# A nanobody against a DUF2384 domain-containing protein

The surface this nanobody covered on its target, a DUF2384 domain-containing protein from the Terrabacteria group, combined a small hydrophobic patch at the end of a helix, a loop bearing leucine and phenylalanine, and a stretch of basic side chains. All structures and binding outcomes here came from computation rather than experiment.

Target sequence: MADTSILNCGPLVEGLERDLGISIDTIALALAVDRRTVERWRSNQSVPQGKTRERLGELMALRDQLLRTVGPPEQVQEWLRASSRYLGGFTPEEALKAGRIDRVRADLEGLAGGVFL

Starting nanobody: QVQLQESGGGLVQAGGSLRLSCTTSGFTDSTLLDSWFRQAPGEEREFVGAINSASGLTDYADSVKGRFTISRDNAKNTFYLQMNSLKTEDTAVYYCARFVEDSGGGFRSVWGQGTQVTVSS

Computed backbone of the complex, before any changes:
């Protein structure tokens, strides 16, 4: 659980970039913060607090679930860039840019549940 | 009813600038993201950039970072793509798109018809 252990954010940001194949700008959009704020986390110059800390935790949890459910980073990245019927034809990456981590997670949970009716 | 209309496309010399506009009308759903895409002949449609409606934060494809800027004027129901230092590789049909959420939580996209940008050497 990503809670009080968020004291060194650089590896967490780099992990999001590496595993999800998303840019600092996309992370910033998903978390509703300025790009420079994410850069400061990436270089271990600051840490997120309050609601931003919670949202970073949500994004990290999504990454972990994607790696467990979809597969290695290459497959996760393909999934994030593929059009989704659940998302009205937009991709999960586009939903992240809209700040909708919750909807990407819901889309993934539908996939993890197998066949849906 | 809902519409996006691009304008401002045309012919420009390499190194030049051009400003595209996307005028929106008829929207009642919550806007999540306003975006620009482009498609060159024989290629797939490519993301160019986006502006998040709530935060005003932007994102750009690596190929255009530092040269293109998205902005908006909510009073005019218009968002823009300022294109500077244009290259022949930027030649494409440019589309604006709006990502919305309806009252039932459904996501949908609305697209313009596209405007041609041609960059000559």
């Amino acid at each position: 659980m990503a809670d009080t252990s968020i004291l060194n954010c650089g590896p967490l940001v780099e992990g999001l970039e590496r595993d999800l194949g998303i840019s600092i700008d996309t992370i910033a959009l998903a978390l509703a913060v300025d790009r420079r704020t994410v850069e400061r986390w990436r270089s271990n110059q600051s840490v997120p607090q309050g609601k931003t800390r919670e949202r970073l935790g949500e994004l990290m949890a999504l990454r972990d679930q994607l790696l467990r459910t979809v597969g290695p980073p290459e497959q996760v990245q393909e999934w994030l860039r593929a059009s989704s019927r659940y998302l009205g034809g937009f991709t999960p990456e586009e939903a992240l840019k809209a700040g909708r981590i919750d909807r990407v997670r819901a889309d993934l949970e539908g996939l993890a549940g197998g066949v849906f009716l | 009813q809902v519409q996006l209309q691009e304008s401002g496309g045309g012919l420009v010399q390499a190194g030049g600038s051009l400003r595209l506009s996307c005028t929106t009308s008829g929207f009642t759903d919550s806007t999540l993201l306003d975006s620009w895409f482009r498609q060159a002949p024989g290629e797939e449609r490519e993301f160019v950039g986006a502006i998040n409606s709530a935060s005003g934060l932007t994102d750009y494809a690596d190929s255009v970072k530092g040269r293109f800027t998205i902005s908006r004027d909510n009073a005019k129901n218009t968002f823009y793509l300022q294109m500077n230092s244009l290259k022949t590789e930027d030649t494409a049909v440019y589309y604006c798109a709006r990502f919305v959420e309806d009252s039932g939580g459904g996501f949908r996209s609305v697209w313009g018809q596209g405007t041609q940008v041609t960059v000559s050497s």

Numbering is sequential along each chain and follows no antibody scheme. At the start, the binder's CDR2 lay across target residues D25, T26, L29, A32 and V33 and reached K97. CDR1 sat against the target's K97 and A98, while CDR3 covered its L87, F90, A98, R100 and R103. Each mutant was built on the best design so far and compared with it.

## CDR3 beside the target's loop

R to Y at position 108 was evaluated for its effect on binding, and the prediction was favorable. The arginine had only grazed the target's G88 and F90, the tyrosine grazed just G88, and the binder's F107 lost its packing against target R100. Those contacts did not explain the gain, although removing a positive charge near a basic surface may have helped. Y108 was carried forward.

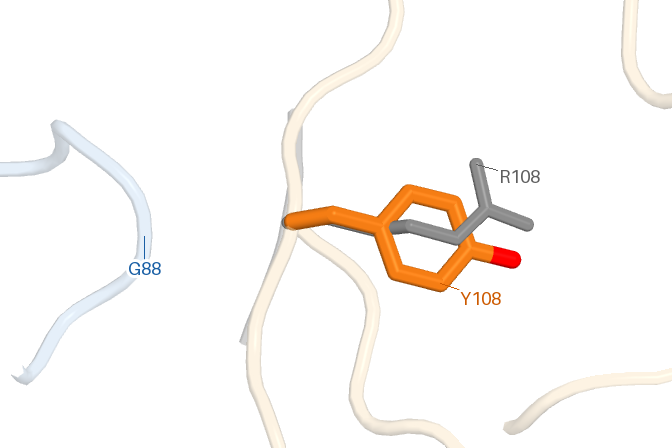
R to Y at position 108 beside target G88, with the old side chain in gray, the new one in orange and the target in blue. Here and below, any dashes link polar atoms that lie close in one sampled model; the text goes by what most predictions agree on, which may be fewer bonds.

## The hydrophobic contacts and their neighbors

The predicted effect of L to D at position 57 was much weaker binding. This CDR2 leucine had rested on the target's L29, A32 and V33, and the mutant could not be placed reliably. An aspartate on that nonpolar patch would presumably shed water with no charged partner in return.

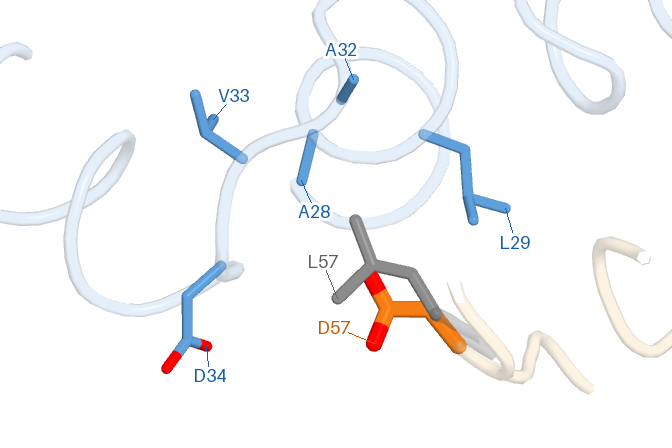
L to D at position 57, with target L29, A32 and V33.

Where F to I at position 107 was made, predicted affinity slipped. The phenylalanine had lain against both L87 and R103 of the target, whereas isoleucine kept only R103. Its branch near the backbone may have suited the site poorly, and a contact gained between binder N52 and target L29 did not compensate.

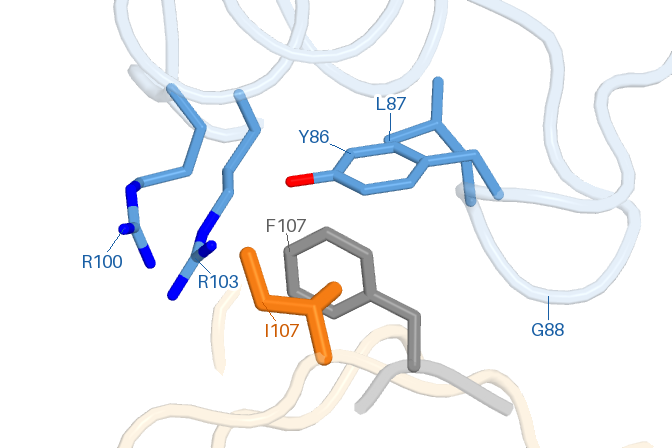
F to I at position 107, with target L87, R100 and R103.

The mutant with N to M at position 52 and T to W at position 58 was predicted to bind far less strongly than the best design so far. The binder's N52 had hydrogen-bonded to the backbone of target K97 and A98, while its T58 only brushed target L29. No convincing complex emerged. Methionine cannot replace those bonds, but the bulky tryptophan could also have contributed.

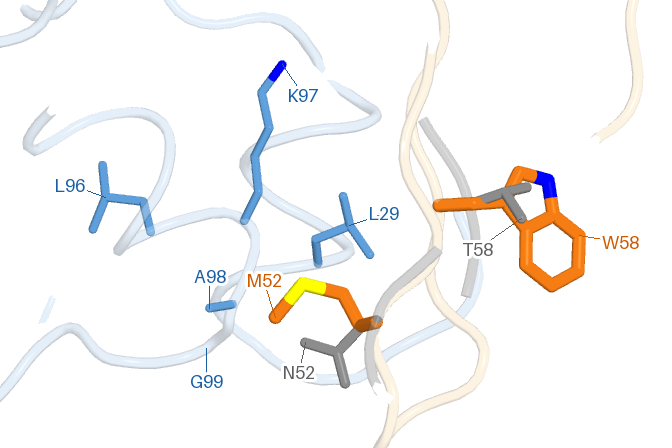
N to M at position 52 and T to W at position 58, overlaid on the earlier design's pose near target L29, K97 and A98.

Modelled binding under D to Y at position 59 was severely impaired. Despite lying near the target's like-charged D25, the aspartate had formed a salt bridge with target K97 and a hydrogen bond with T26. The mutant had no dependable pose, plausibly because a large neutral ring could not reproduce that arrangement.

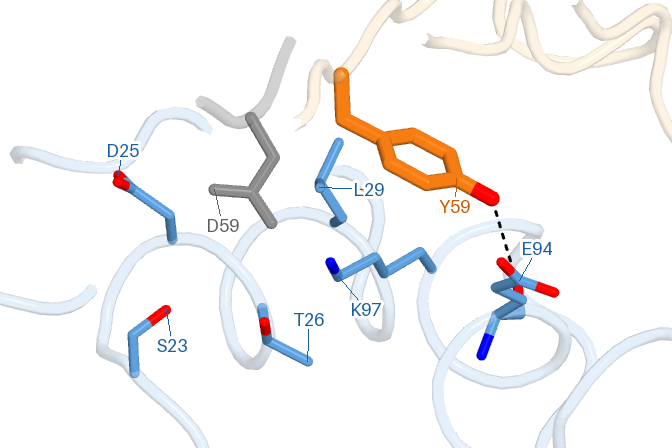
D to Y at position 59, with target D25, T26 and K97.

With F to H at position 107 and Y to L at position 108 in place, computed binding fell sharply. The bound orientation became uncertain. A more polar ring may have been a poor replacement for phenylalanine against target L87 and R103, though its effect could not be separated from losing the tyrosine beside target G88.

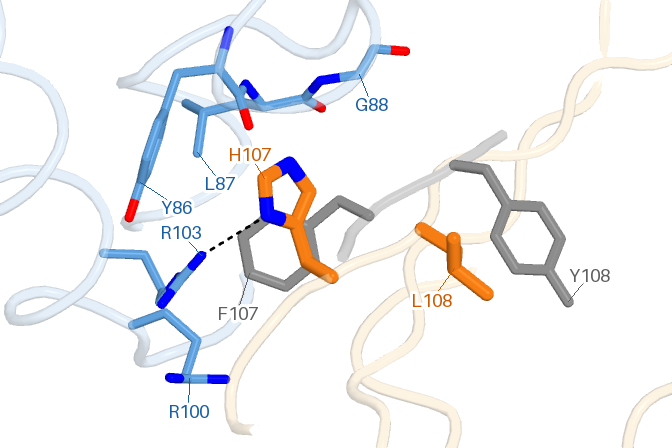
F to H at position 107 and Y to L at position 108, with target L87, G88 and R103.

## CDR1 and CDR3 around the target's arginines

L to W at position 32 and T to S at position 58 were evaluated together, and the prediction was strongly unfavorable. Both original residues had made only glancing contact, the leucine with target A98 and R100 and the threonine with target L29. With no trustworthy model of the complex, the cause remained open.

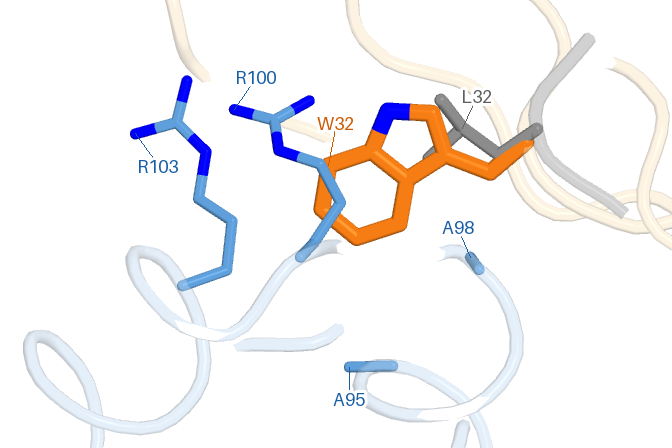
L to W at position 32, with target A95, A98, R100 and R103.

The expected effect of L to D at position 32 plus Y to Q at position 108 was much weaker binding. An aspartate near target R100 might look attractive, yet the mutant found no well-defined binding mode. The light contacts of the replaced residues did not account for so large a loss.

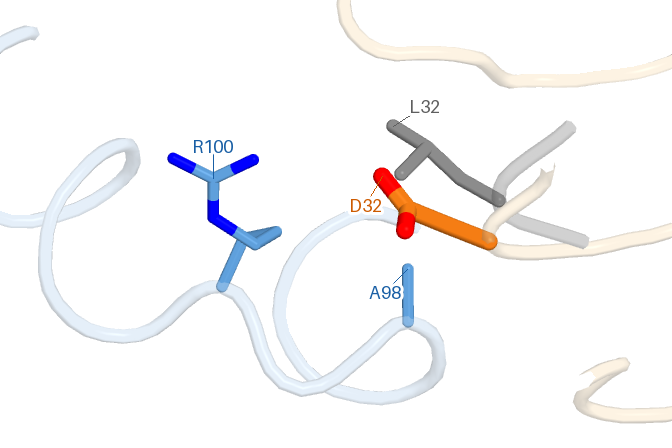
L to D at position 32, with target A98 and R100.

When L to T at position 32 was made alone, predicted affinity dropped steeply. Again the binder could not be positioned with confidence. Since the leucine hardly met target A98 and R100, it may have mattered by supporting the binder's own loops.

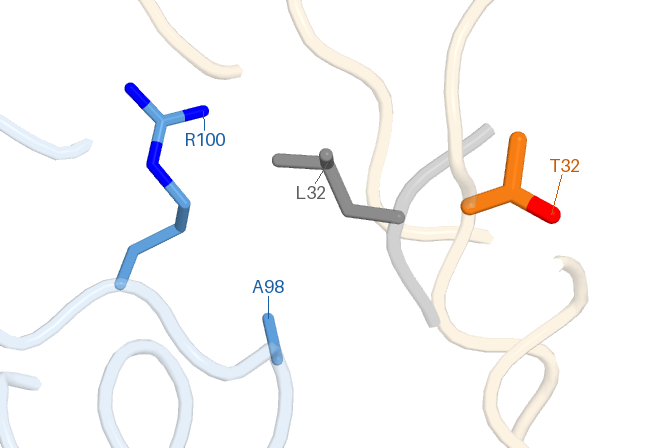
L to T at position 32, overlaid on the earlier design's pose near target A98 and R100.

The mutant with G to E at position 105 was computed to bind less strongly than the best design so far. It kept the backbone hydrogen bond to target R103 and even added a salt bridge to it. Glycine's freedom to adopt unusual backbone angles may have been worth more than the extra ion pair.

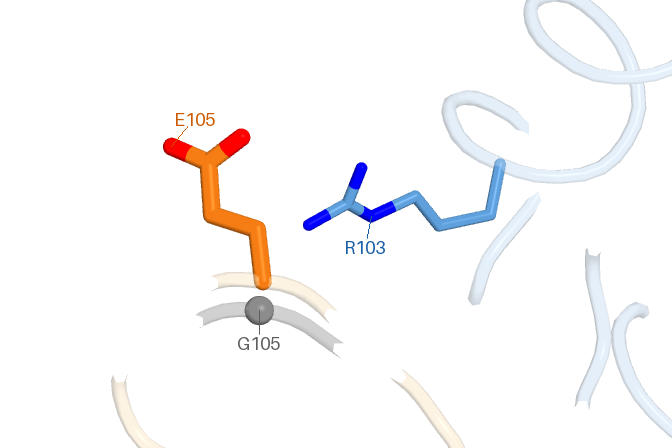
G to E at position 105, with target R103.

Under L to W at position 32 by itself, predicted binding was badly impaired. No reliable pose replaced the leucine's faint contact with target A98 and R100. Tryptophan thus did harm without the accompanying serine at position 58, and the results for larger and smaller side chains suggested a need for leucine's particular shape.

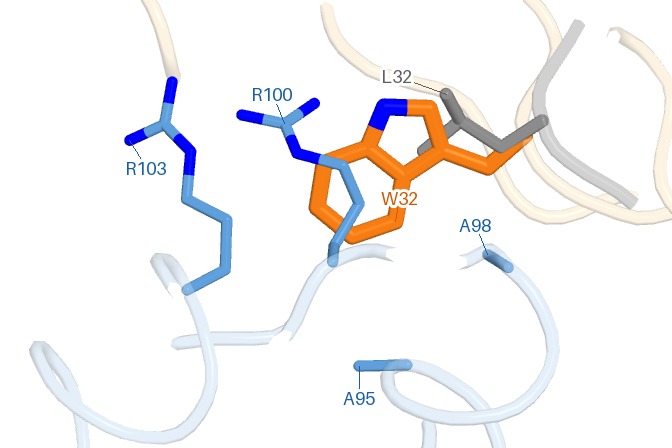
L to W at position 32, shown with target A95, A98, R100 and R103.

With F to S at position 107 in place, modelled binding fell a long way. The complex was too uncertain to read contacts from, but a small polar serine probably could not fill the space against target L87 and R103.

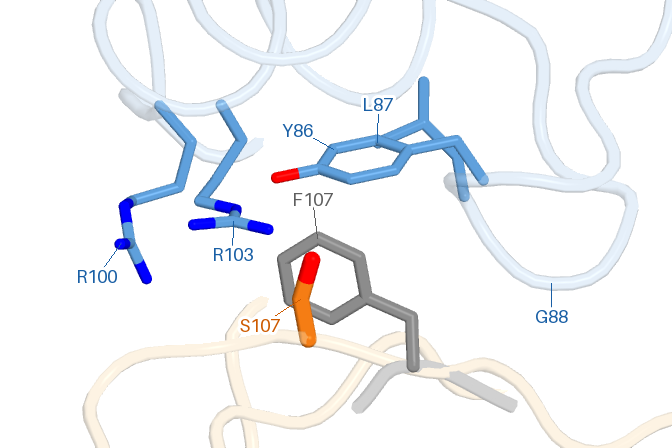
F to S at position 107, with target L87, R100 and R103.

D to F at position 29 and F to L at position 107 were assessed as a pair, and the computed verdict was favorable. Unlike isoleucine, leucine kept contact with both target L87 and R103, and the binder's A97 and W111 newly packed against target F90. Binder position 29 made no lasting contact before or after. Neither substitution was tested alone, so neither could take the credit, and both were carried forward.

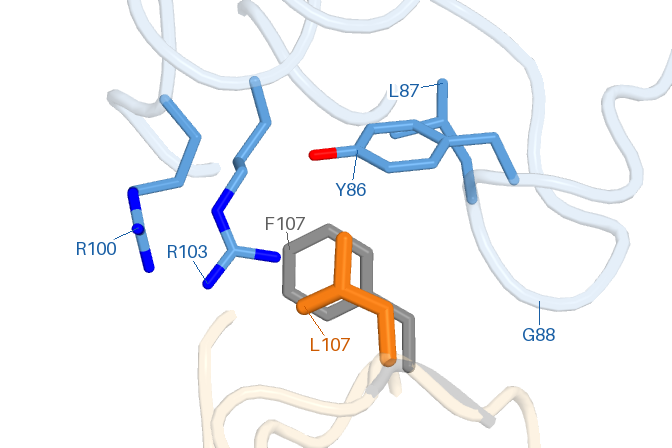
F to L at position 107, with target L87, R100 and R103.

## Hydrogen bonds and packing across CDR2 and CDR3

The predicted effect of N to V at position 52 was far weaker binding. Valine packed against target L29 but gave up the hydrogen bonds to the backbone of K97 and A98, and binder L33 lost contact with target E94. As with methionine earlier, a nonpolar side chain seemed unable to stand in for the amide.

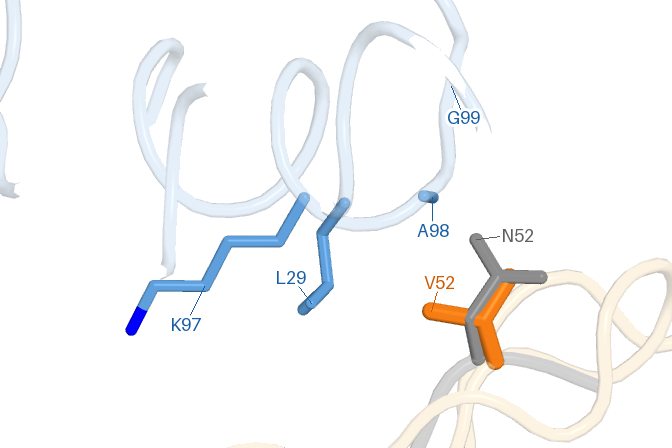
N to V at position 52, with target L29, K97 and A98.

Where G to R at position 106 was made, predicted affinity climbed. Neither residue touched the target consistently, so the contacts offered no explanation. R106 joined the best design so far.

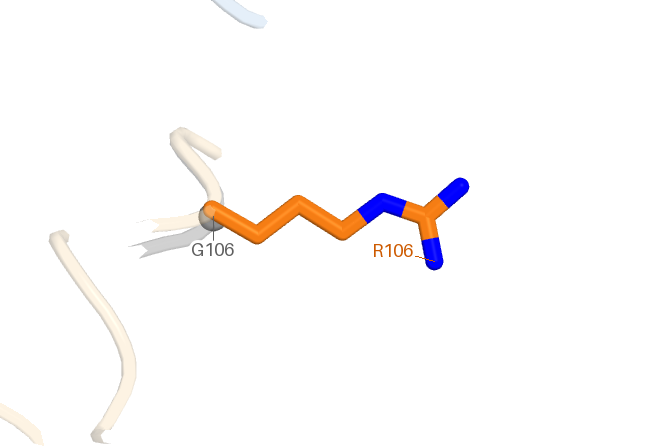
G to R at position 106, with no target residue near enough to draw.

The mutant with E to D at position 101 and G to D at position 105 was predicted to bind far less strongly. The binder's E101 had bridged target R100 and R103, but the shorter aspartate reached only R100. Position 105 kept its backbone bond to R103, binder G104 gained one, and binder L32 packed against target A98. The shortened reach, the loss of glycine or both may have outweighed those additions.

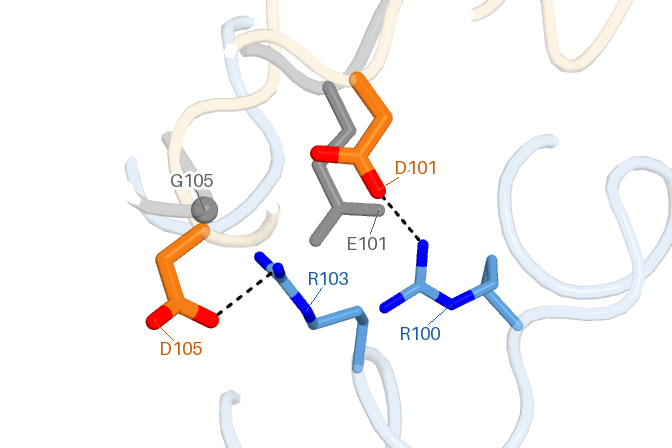
E to D at position 101 and G to D at position 105, with target R100 and R103.

Computed binding under D to Y at position 59 and L to F at position 107 was greatly impaired. No credible pose was found. Phenylalanine had served at 107 in earlier designs, whereas this tyrosine had been damaging alone, so losing the bonds to target T26 and K97 was the likelier cause.

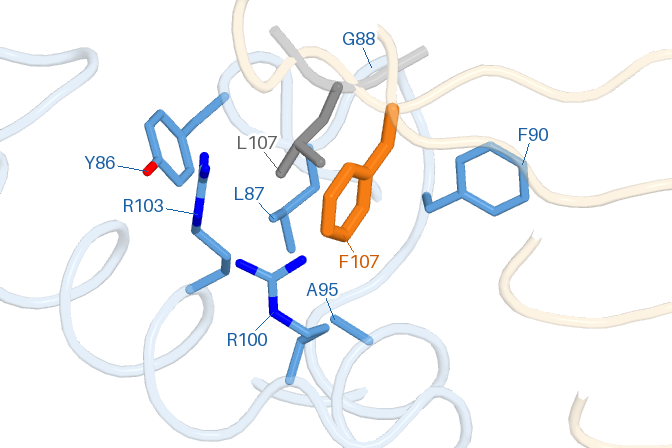
L to F at position 107, with target L87, F90, R100 and R103.

With S to L at position 109 in place, predicted binding fell heavily. Leucine kept the backbone-to-backbone bond with target G88 and lay against G89 and F90, but lacked serine's side-chain bond to G88. The binder's F37, A97 and F99 also lost contact with target E94, F90 and L87, respectively. The extra bulk may have wedged the surfaces apart.

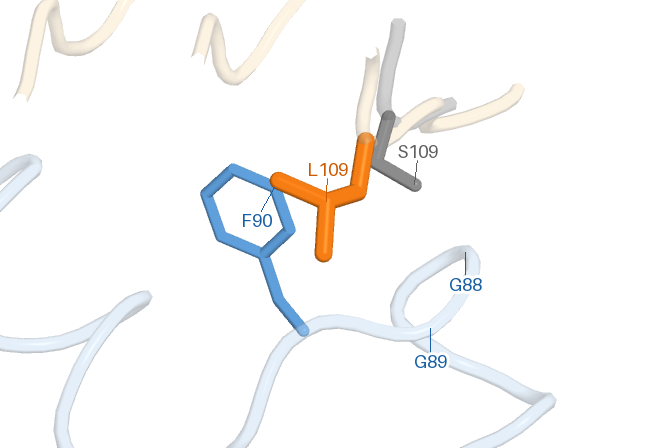
S to L at position 109, with target G88, G89 and F90.

L to N at position 57 and L to F at position 107 were evaluated together, and the prediction was very unfavorable. Asparagine traded packing on target L29, A32 and V33 for a hydrogen bond to the V33 backbone, while phenylalanine added contact with target R100. Binder N52 lost its bond to target A98, binder S109 its backbone bond to target G88, and binder A97 its contact with target F90. Uncovering the hydrophobic patch would fit the earlier aspartate result, though either substitution could have contributed.

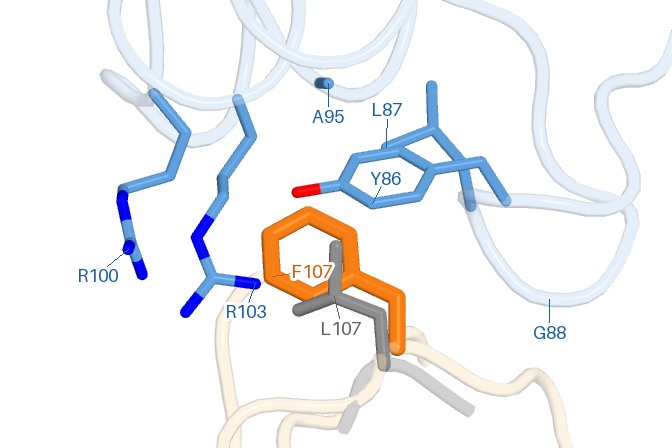
L to F at position 107, with target L87, R100 and R103.

## The whole interface

The best design overall carried D to F at position 29, G to R at 106, F to L at 107 and R to Y at 108. It was predicted to bind far better than the start, with a confidently modelled interface.

Final sequence: QVQLQESGGGLVQAGGSLRLSCTTSGFTFSTLLDSWFRQAPGEEREFVGAINSASGLTDYADSVKGRFTISRDNAKNTFYLQMNSLKTEDTAVYYCARFVEDSGGRLYSVWGQGTQVTVSS

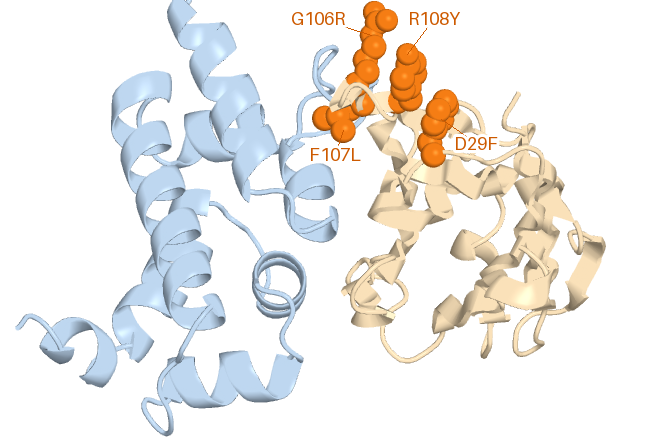
The final complex, with the target in pale blue, the binder in pale orange and side chains that differ from the start as orange spheres.

In CDR2, the predictions favored a hydrophobic L57 on the target's L29, A32 and V33, an amide at 52 for the backbone of target K97 and A98, and a carboxylate at 59 for target T26 and K97. In CDR3, they favored a glutamate at 101 long enough for both target arginines, glycine at 105, a nonpolar residue at 107 reaching target L87 and R103, and a small hydrogen-bonding serine at 109. The binder's L33, F37, F47, A97, F99 and W111 supplied further packing but were never varied.

The predictions argued against polar residues at binder positions 57 and 107, nonpolar ones at 52, bulk at 59 or 109, and replacing the binder's L32 despite its light contact. They favored keeping those anchors while varying peripheral positions such as 106 and 108.